Mutating a nanobody against a winged helix-turn-helix domain

The target is a winged helix-turn-helix domain-containing protein from Muribaculaceae, possibly just one domain of it. All structures and outcomes here come from computer prediction, and real binding may differ.

Target sequence: MNTDTIGLNAGCVWATLNEADALGTKQLKKIAKIKTEKDLYAALGWLAREGKVNFQESEDGKELIVSLVQ

Starting nanobody: EVQLLESGGGLVQPGGSLRLSCAASGRTFSIFAMGWFRQAPGKGREFVATIIVIIDKTYYGDSVKGRFTISRDNSKNTAYLQMNSLRAEDTAVYYCAAIRPGHFYYKEEEAYSYWGQGTQVTVSS

Predicted structure:
């Protein structure tokens, strides 16, 4: 994992969310073709630093719900 | 770092078809998306289509949706634009472009770091 791979994954996460209202981290990882939770959260950190995403806990508290900032 | 070479432009009748190719060379593992913009005489560049490499997701400008199809051959680092049902309004120089990691607003030309030299498409009876 390096800056380029984090940036590629951030772009894939952004593109996935741009097609959806909101997604849980399990679905987001699958659709963005990201293999590990570590890689997903690194990509989410990139997008969060840029102010591009909102986070909300799921009703059962078991995953994070992610959406784009409007 | 990355060089892009377009081909496939030319003269075609209204209603005809053309297929553009864009071959990428150099550090191609650092490409997030590949796509096309076009520029008609006296106008700015217009987004045409892009494909996100890892997820193979495609996006189109409103004016070409349903008529153009973007695809990619990963083994050749090549993107293709199949242009069907061509109209006079599609006459333009078509530029292949690519996005490096960390940029992702694929409709904005500012997101694209690498550009081809352009290929002319002319639709005329």
């Amino acid at each position: 994992m390096n800056t380029d791979t984090i940036g590629l994954n951030a772009g894939c996460v952004w593109a996935t969310l741009n097609e959806a209202d909101a997604l849980g981290t399990k679905q987001l990882k699958k659709i963005a073709k990201i293999k590990t939770e570590k890689d997903l959260y690194a990509a989410l950190g990139w997008l969060a630093r840029e102010g591009k995403v909102n986070f909300q806990e799921s009703e059962d508290g078991k995953e994070l719900i992610v959406s784009l900032v409007q | 770092e990355v060089q892009l070479l377009e081909s496939g432009g030319g003269l075609v009748q209204p209603g005809g078809s053309l297929r553009l190719s864009c071959a990428a060379s150099g550090r191609t593992f650092s490409i997030f998306a590949m796509g096309w913009f076009r520029q008609a005489p006296g106008k700015g560049r217009e987004f045409v289509a892009t494909i996100i490499v890892i997820i193979d997701k495609t996006y189109y400008g409103d004016s070409v949706k349903g008529r153009f199809t973007i695809s990619r051959d990963n083994s050749k680092n090549t993107a293709y634009l199949q242009m069907n049902s061509l109209r006079a309004e599609d006459t333009a120089v078509y530029y292949c472009a690519a996005i490096r990691p960390g940029h992702f607003y694929y409709k904005e030309e500012e997101a694209y770091s690498y550009w081809g030299q352009g290929t002319q498409v002319t639709v005329s009876s």

Residues are numbered sequentially along each chain, without an antibody numbering scheme. The nanobody sits mainly on helices. In CDR1, S30 hydrogen-bonds to target D4, and F32 covers target L8, G11 and C12. In CDR2, I54 meets target L8 and C12, I55 reaches C12, A32 and K33, and Y59 rests on E19. In CDR3, P101 lies against target D4, G7 and L8, while F104, Y105 and Y106 gather around target W14.

Each step mutates the nanobody and is compared with the working design, the best so far.

Is F104L a favourable change for binding the target?

Result: No, it is predicted to be very unfavourable. F104 lies against target G11, W14 and L47, and with leucine the nanobody cannot be placed reliably. Leucine is hydrophobic too, but probably lacks the broad, flat face needed to cover the helix at G11, which has no side chain.

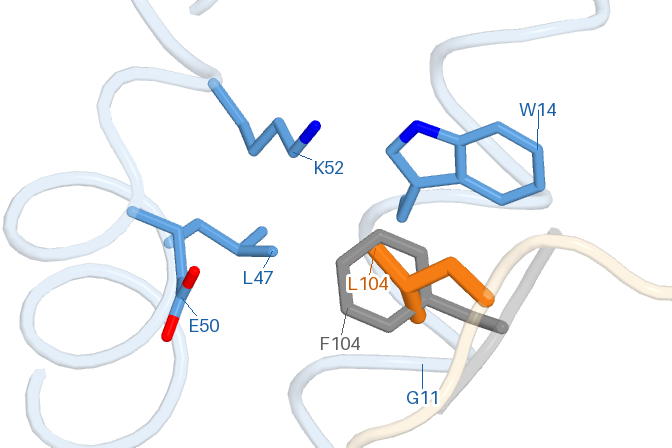
F104L beside target G11, W14 and L47, with the old side chain gray, the new one orange and target residues blue. The close-ups each come from a single predicted structure, whose polar contacts are dashed; only those that persist from model to model count as bonds in the text.

If I52V+Y105W goes into the binder, is the complex more or less stable?

Result: Much less stable, by prediction. Binder I52 only grazes target C12 and A15, and valine grazes just C12. W105 still touches target W14 and K52 but loses the tyrosine's hydrogen bond to K52, and binder Y59 leaves target E19. The lost bond may matter, though the two mutations cannot be separated.

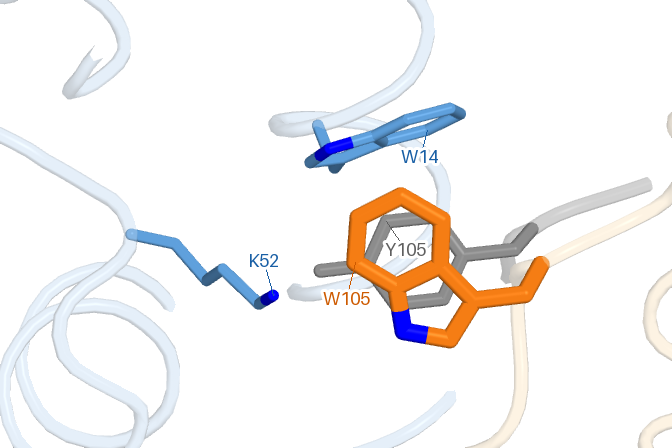
Y105W with target W14 and K52.

With F32G+G102A swapped in, does the binder hold the target any differently?

Result: Yes, its modelled hold is far weaker, and no dependable pose emerges. Glycine removes the ring that covers target L8, G11 and C12, while alanine adds a methyl group where binder G102 skims target G7 and W46. Either could be responsible.

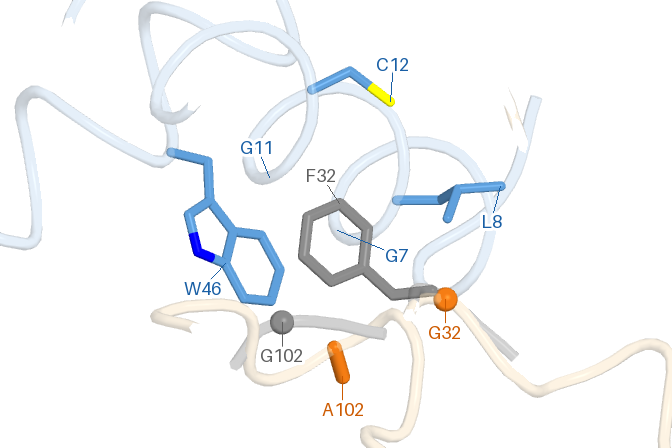
F32G+G102A with target G7, L8, G11, C12 and W46.

Would leaving out Y106W mean missing a better binder?

Result: Yes, it is predicted to bind better, and it joins the working design. Y106 touches only target W14, whereas tryptophan reaches A15 as well. The larger ring plausibly buries more of this hydrophobic stretch of helix.

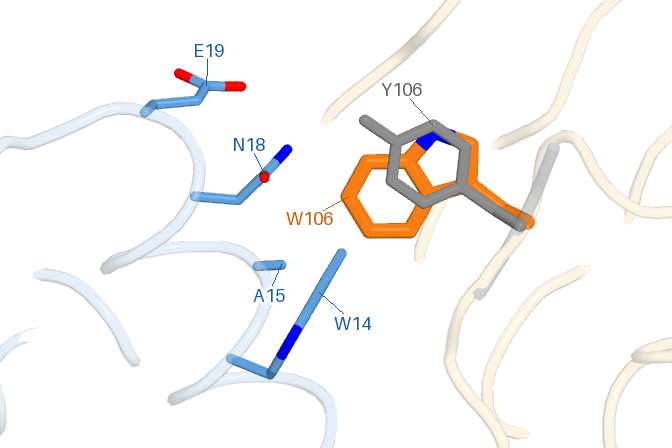
Y106W with target W14, A15, N18 and E19.

Is P101I a help, a hindrance or neither for binding?

Result: A large hindrance in the prediction. Proline sits snugly against target D4, G7 and L8, but isoleucine leaves the complex without a trustworthy arrangement. Its branched side chain is probably too bulky so close to the helix.

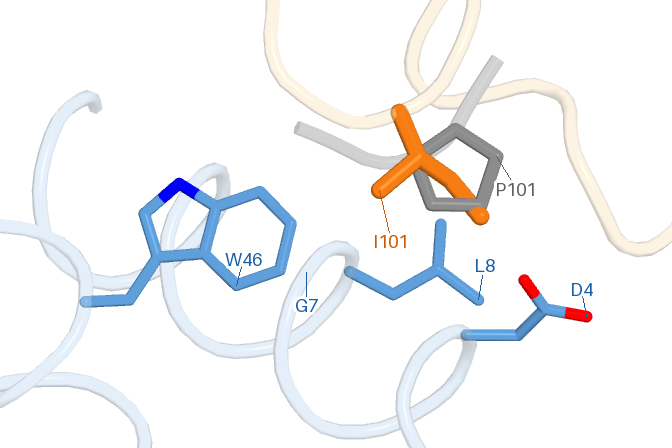
P101I with target D4, G7, L8 and W46.

Does P101L+Y105N favour binding?

Result: No, the computed effect is strongly unfavourable, and the nanobody's position becomes uncertain. Leucine may crowd target D4, G7 and L8, as suspected for isoleucine. Asparagine also removes the tyrosine that touches target W14 and hydrogen-bonds to K52, so the blame cannot be assigned.

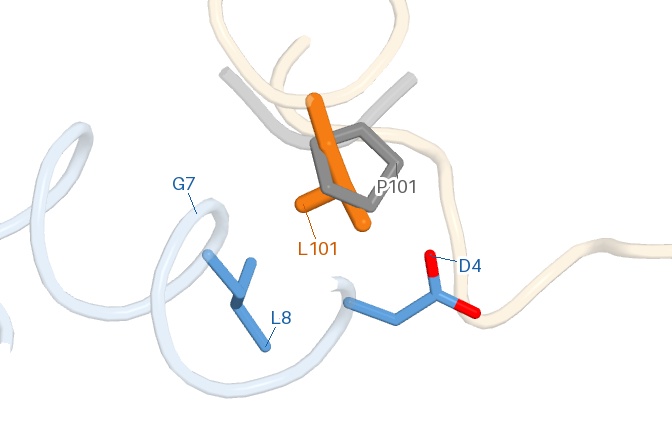
P101L with target D4, G7 and L8.

Would I54L+F104Y make the complex more or less stable?

Result: More stable, as modelled, and both mutations are carried forward. L54 touches target L8 and C12 just as isoleucine does. Y104 keeps the ring contacts with target G11, W14 and L47, and adds contact with E50, including a hydrogen bond. A hydroxyl suits that acidic neighbour, but this step alone cannot divide the credit.

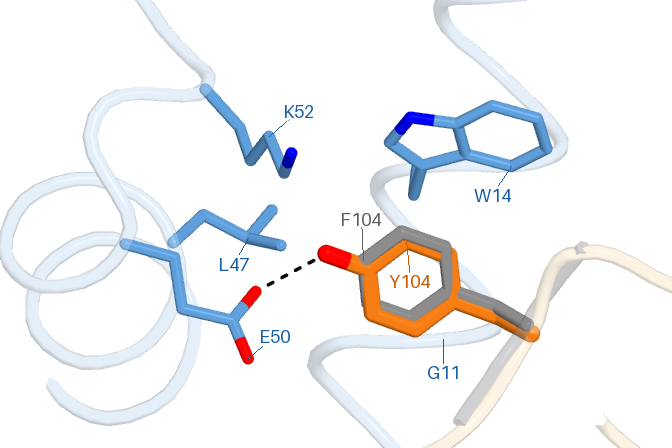
F104Y with target G11, W14, L47, E50 and K52.

Does P101A+Y105P change the binder's grip?

Result: Yes, the predicted grip is much looser. Alanine preserves the contacts with target D4, G7 and L8, and binder R27 gains a salt bridge to D4. P105, however, makes no lasting contact, giving up target W14 and the hydrogen bond to K52. That points to position 105, although neither mutation is tested alone.

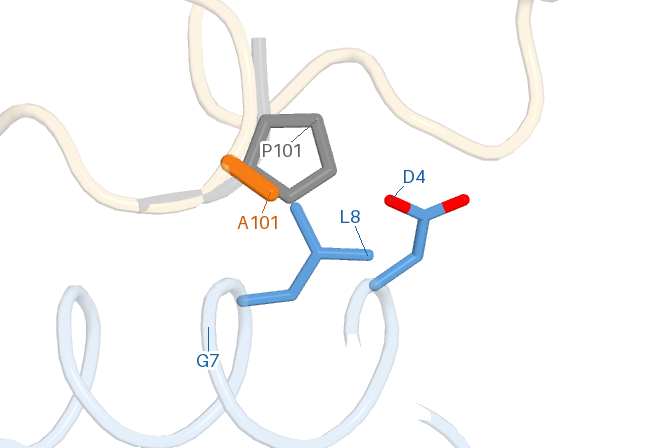
P101A with target D4, G7 and L8.

Would passing over G102W cost us a better binder?

Result: No, binding is expected to decline sharply. Binder G102 lightly brushes target G7, L8, W46 and E50, and tryptophan yields no credible complex. Glycine's light contacts need not mean spare room: the loop may rely on its small size or backbone flexibility.

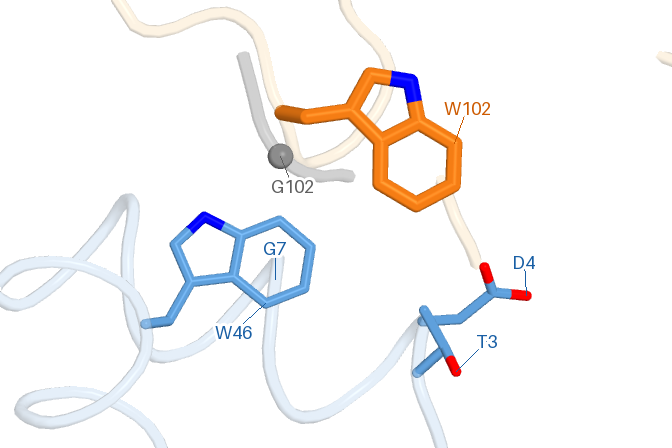
G102W with target T3, D4, G7 and W46.

What is the verdict on Y59S+G102T: help, hindrance or neither?

Result: A severe hindrance, the prediction says, with no settled binding position. Serine is probably too short to replace Y59, which now both touches and hydrogen-bonds to target E19. Threonine puts a branched side chain in the glycine's place near target G7 and W46. Their shares of the loss are unknown.

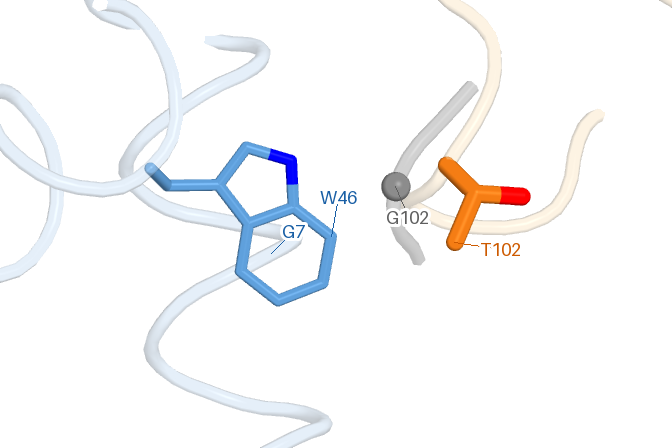
G102T with target G7 and W46.

Is Y104D favourable for binding?

Result: No, it is predicted to be highly unfavourable, and the nanobody finds no convincing fit. Aspartate removes the ring from target G11, W14 and L47. It also brings a negative charge near target E50, likely replacing a hydrogen bond with repulsion.

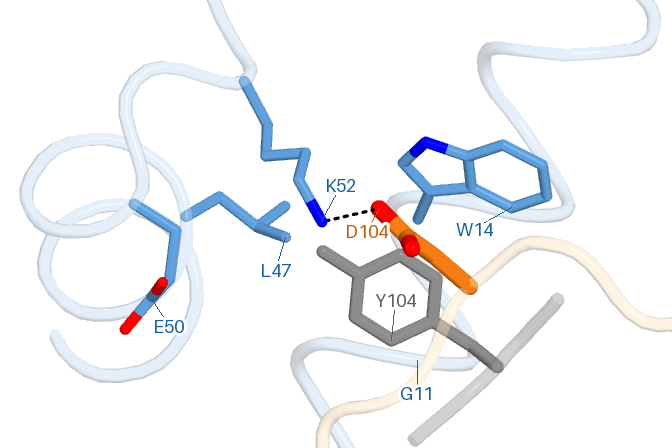
Y104D with target G11, W14, L47, E50 and K52.

With F32N in the binder, is the complex more or less stable?

Result: Far less stable by computation, with no reliable pose. Asparagine is smaller and polar, a poor match for the nonpolar patch that F32 covers at target L8, G11 and C12. This single mutation suggests that losing the ring could by itself explain the earlier F32G+G102A outcome.

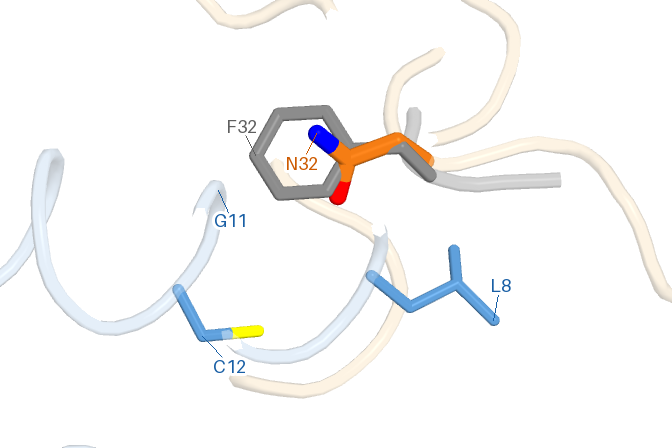
F32N with target L8, G11 and C12.

If we swap in P101S, does the binder hold on any differently?

Result: Yes, it is predicted to hold on better, and serine enters the working design. Proline's contact with target G7 goes, but serine still touches D4 and L8 and hydrogen-bonds to the backbone of both. A small polar residue seems able to fit and bond where isoleucine and leucine would be crowded.

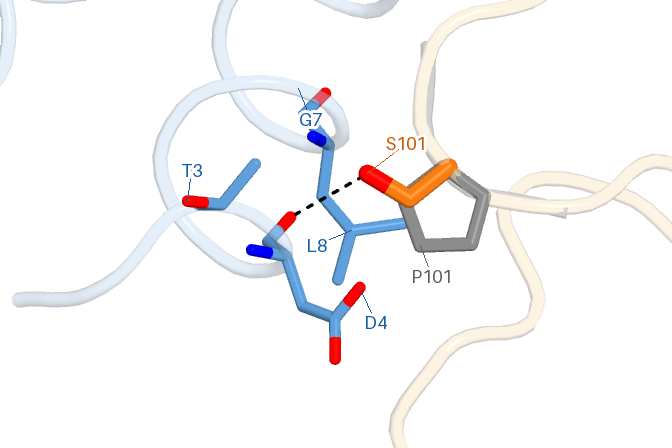
P101S with target T3, D4, G7 and L8.

Would skipping Y104F mean missing a better binder?

Result: No, predicted binding declines, so tyrosine stays. Phenylalanine retains target G11, W14 and L47 but loses E50 and its hydrogen bond, and binder L54 slips off target L8. Since only the hydroxyl is removed, this supports tyrosine as a contributor to the earlier I54L+F104Y gain.

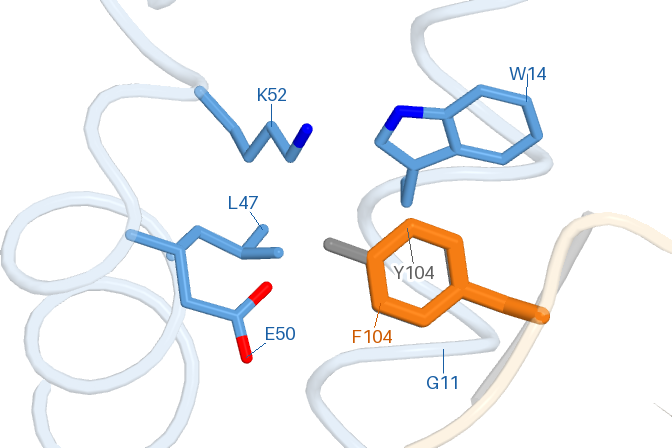
Y104F with target G11, W14, L47, E50 and K52.

Does S30I+Y59N help binding, hinder it or do neither?

Result: Neither, really, in the prediction, and the working design is unchanged. Binder S30 by now only skims target D4 and L8, while isoleucine rests against D4. N59 loses the hydrogen bond to target E19 and most of that contact. Elsewhere, binder R27 forms a salt bridge with target D4, K57 meets E19, W106 gains contact with W14, and L54 leaves L8. The gains and losses may cancel.

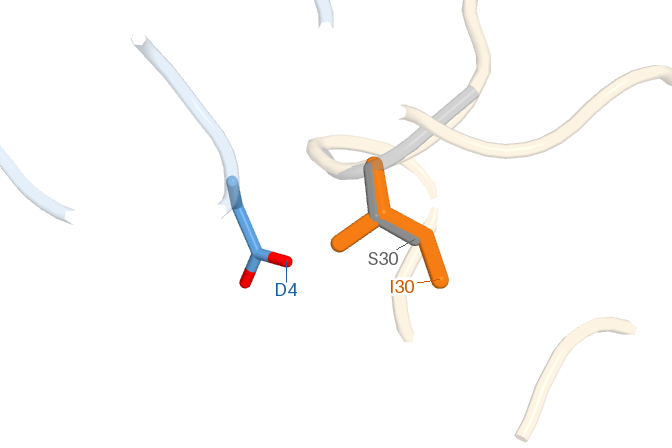
S30I with target D4.

Is Y59R+G102T a favourable change?

Result: No, it is modelled as very unfavourable. R59 forms a salt bridge with target E19, and T102 presses against target W46. Binder K57 gains contact with E19, and W106 with W14 and A15. Yet binder S101 loses both hydrogen bonds to the target backbone. Threonine may displace its neighbour, though its effect is not isolated from arginine's.

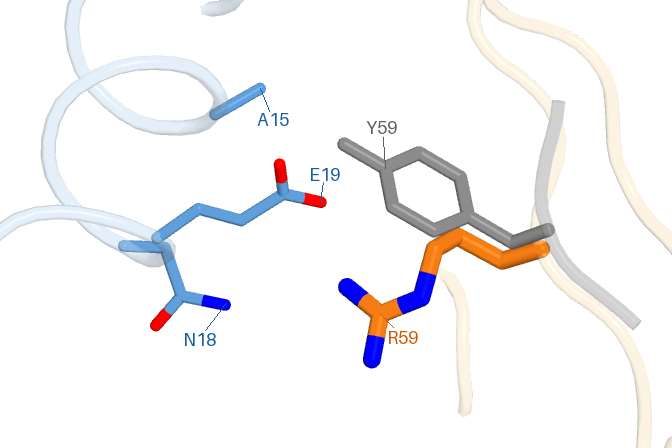
Y59R with target A15, N18 and E19.

The best design overall carries I54L+P101S+F104Y+Y106W and is predicted to bind far better than the start, with a confidently modelled interface.

Final nanobody: EVQLLESGGGLVQPGGSLRLSCAASGRTFSIFAMGWFRQAPGKGREFVATIIVLIDKTYYGDSVKGRFTISRDNSKNTAYLQMNSLRAEDTAVYYCAAIRSGHYYWKEEEAYSYWGQGTQVTVSS

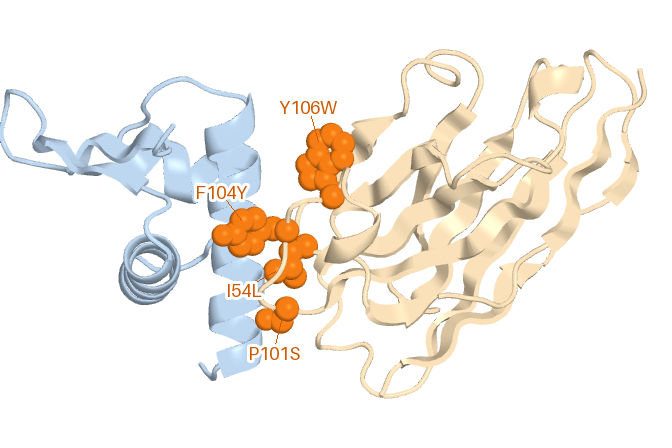
The whole final complex, with the target pale blue, the binder pale orange and side chains that differ from the start as orange spheres.

What does this target want from a binder? The predictions favor hydrophobic cover for target L8, G11 and C12, supplied by binder F32 and L54, with I55 extending to A32 and K33. Around target W14 they favor aromatic rings. Tyrosine at binder 104 also bonds to target E50, and tyrosine at 105 to K52. Tryptophan is preferred at 106, although its contacts come and go and are not among the final design's firm ones.

Near the start of the target chain, the predictions favor small residues: serine at binder 101 to bond with the backbone of target D4 and L8, and glycine at 102, where every variant with a replacement fares much worse. In the final design, target E19 takes a salt bridge from binder K57 and a hydrogen bond from Y59, though Y59 can be replaced by asparagine alongside S30I with little predicted change.

The changes to avoid, on these predictions, are losing the rings at binder 32 and 104, placing an acid near target E50, adding bulk at binder 101 or 102, and probably giving up the tyrosine at 105.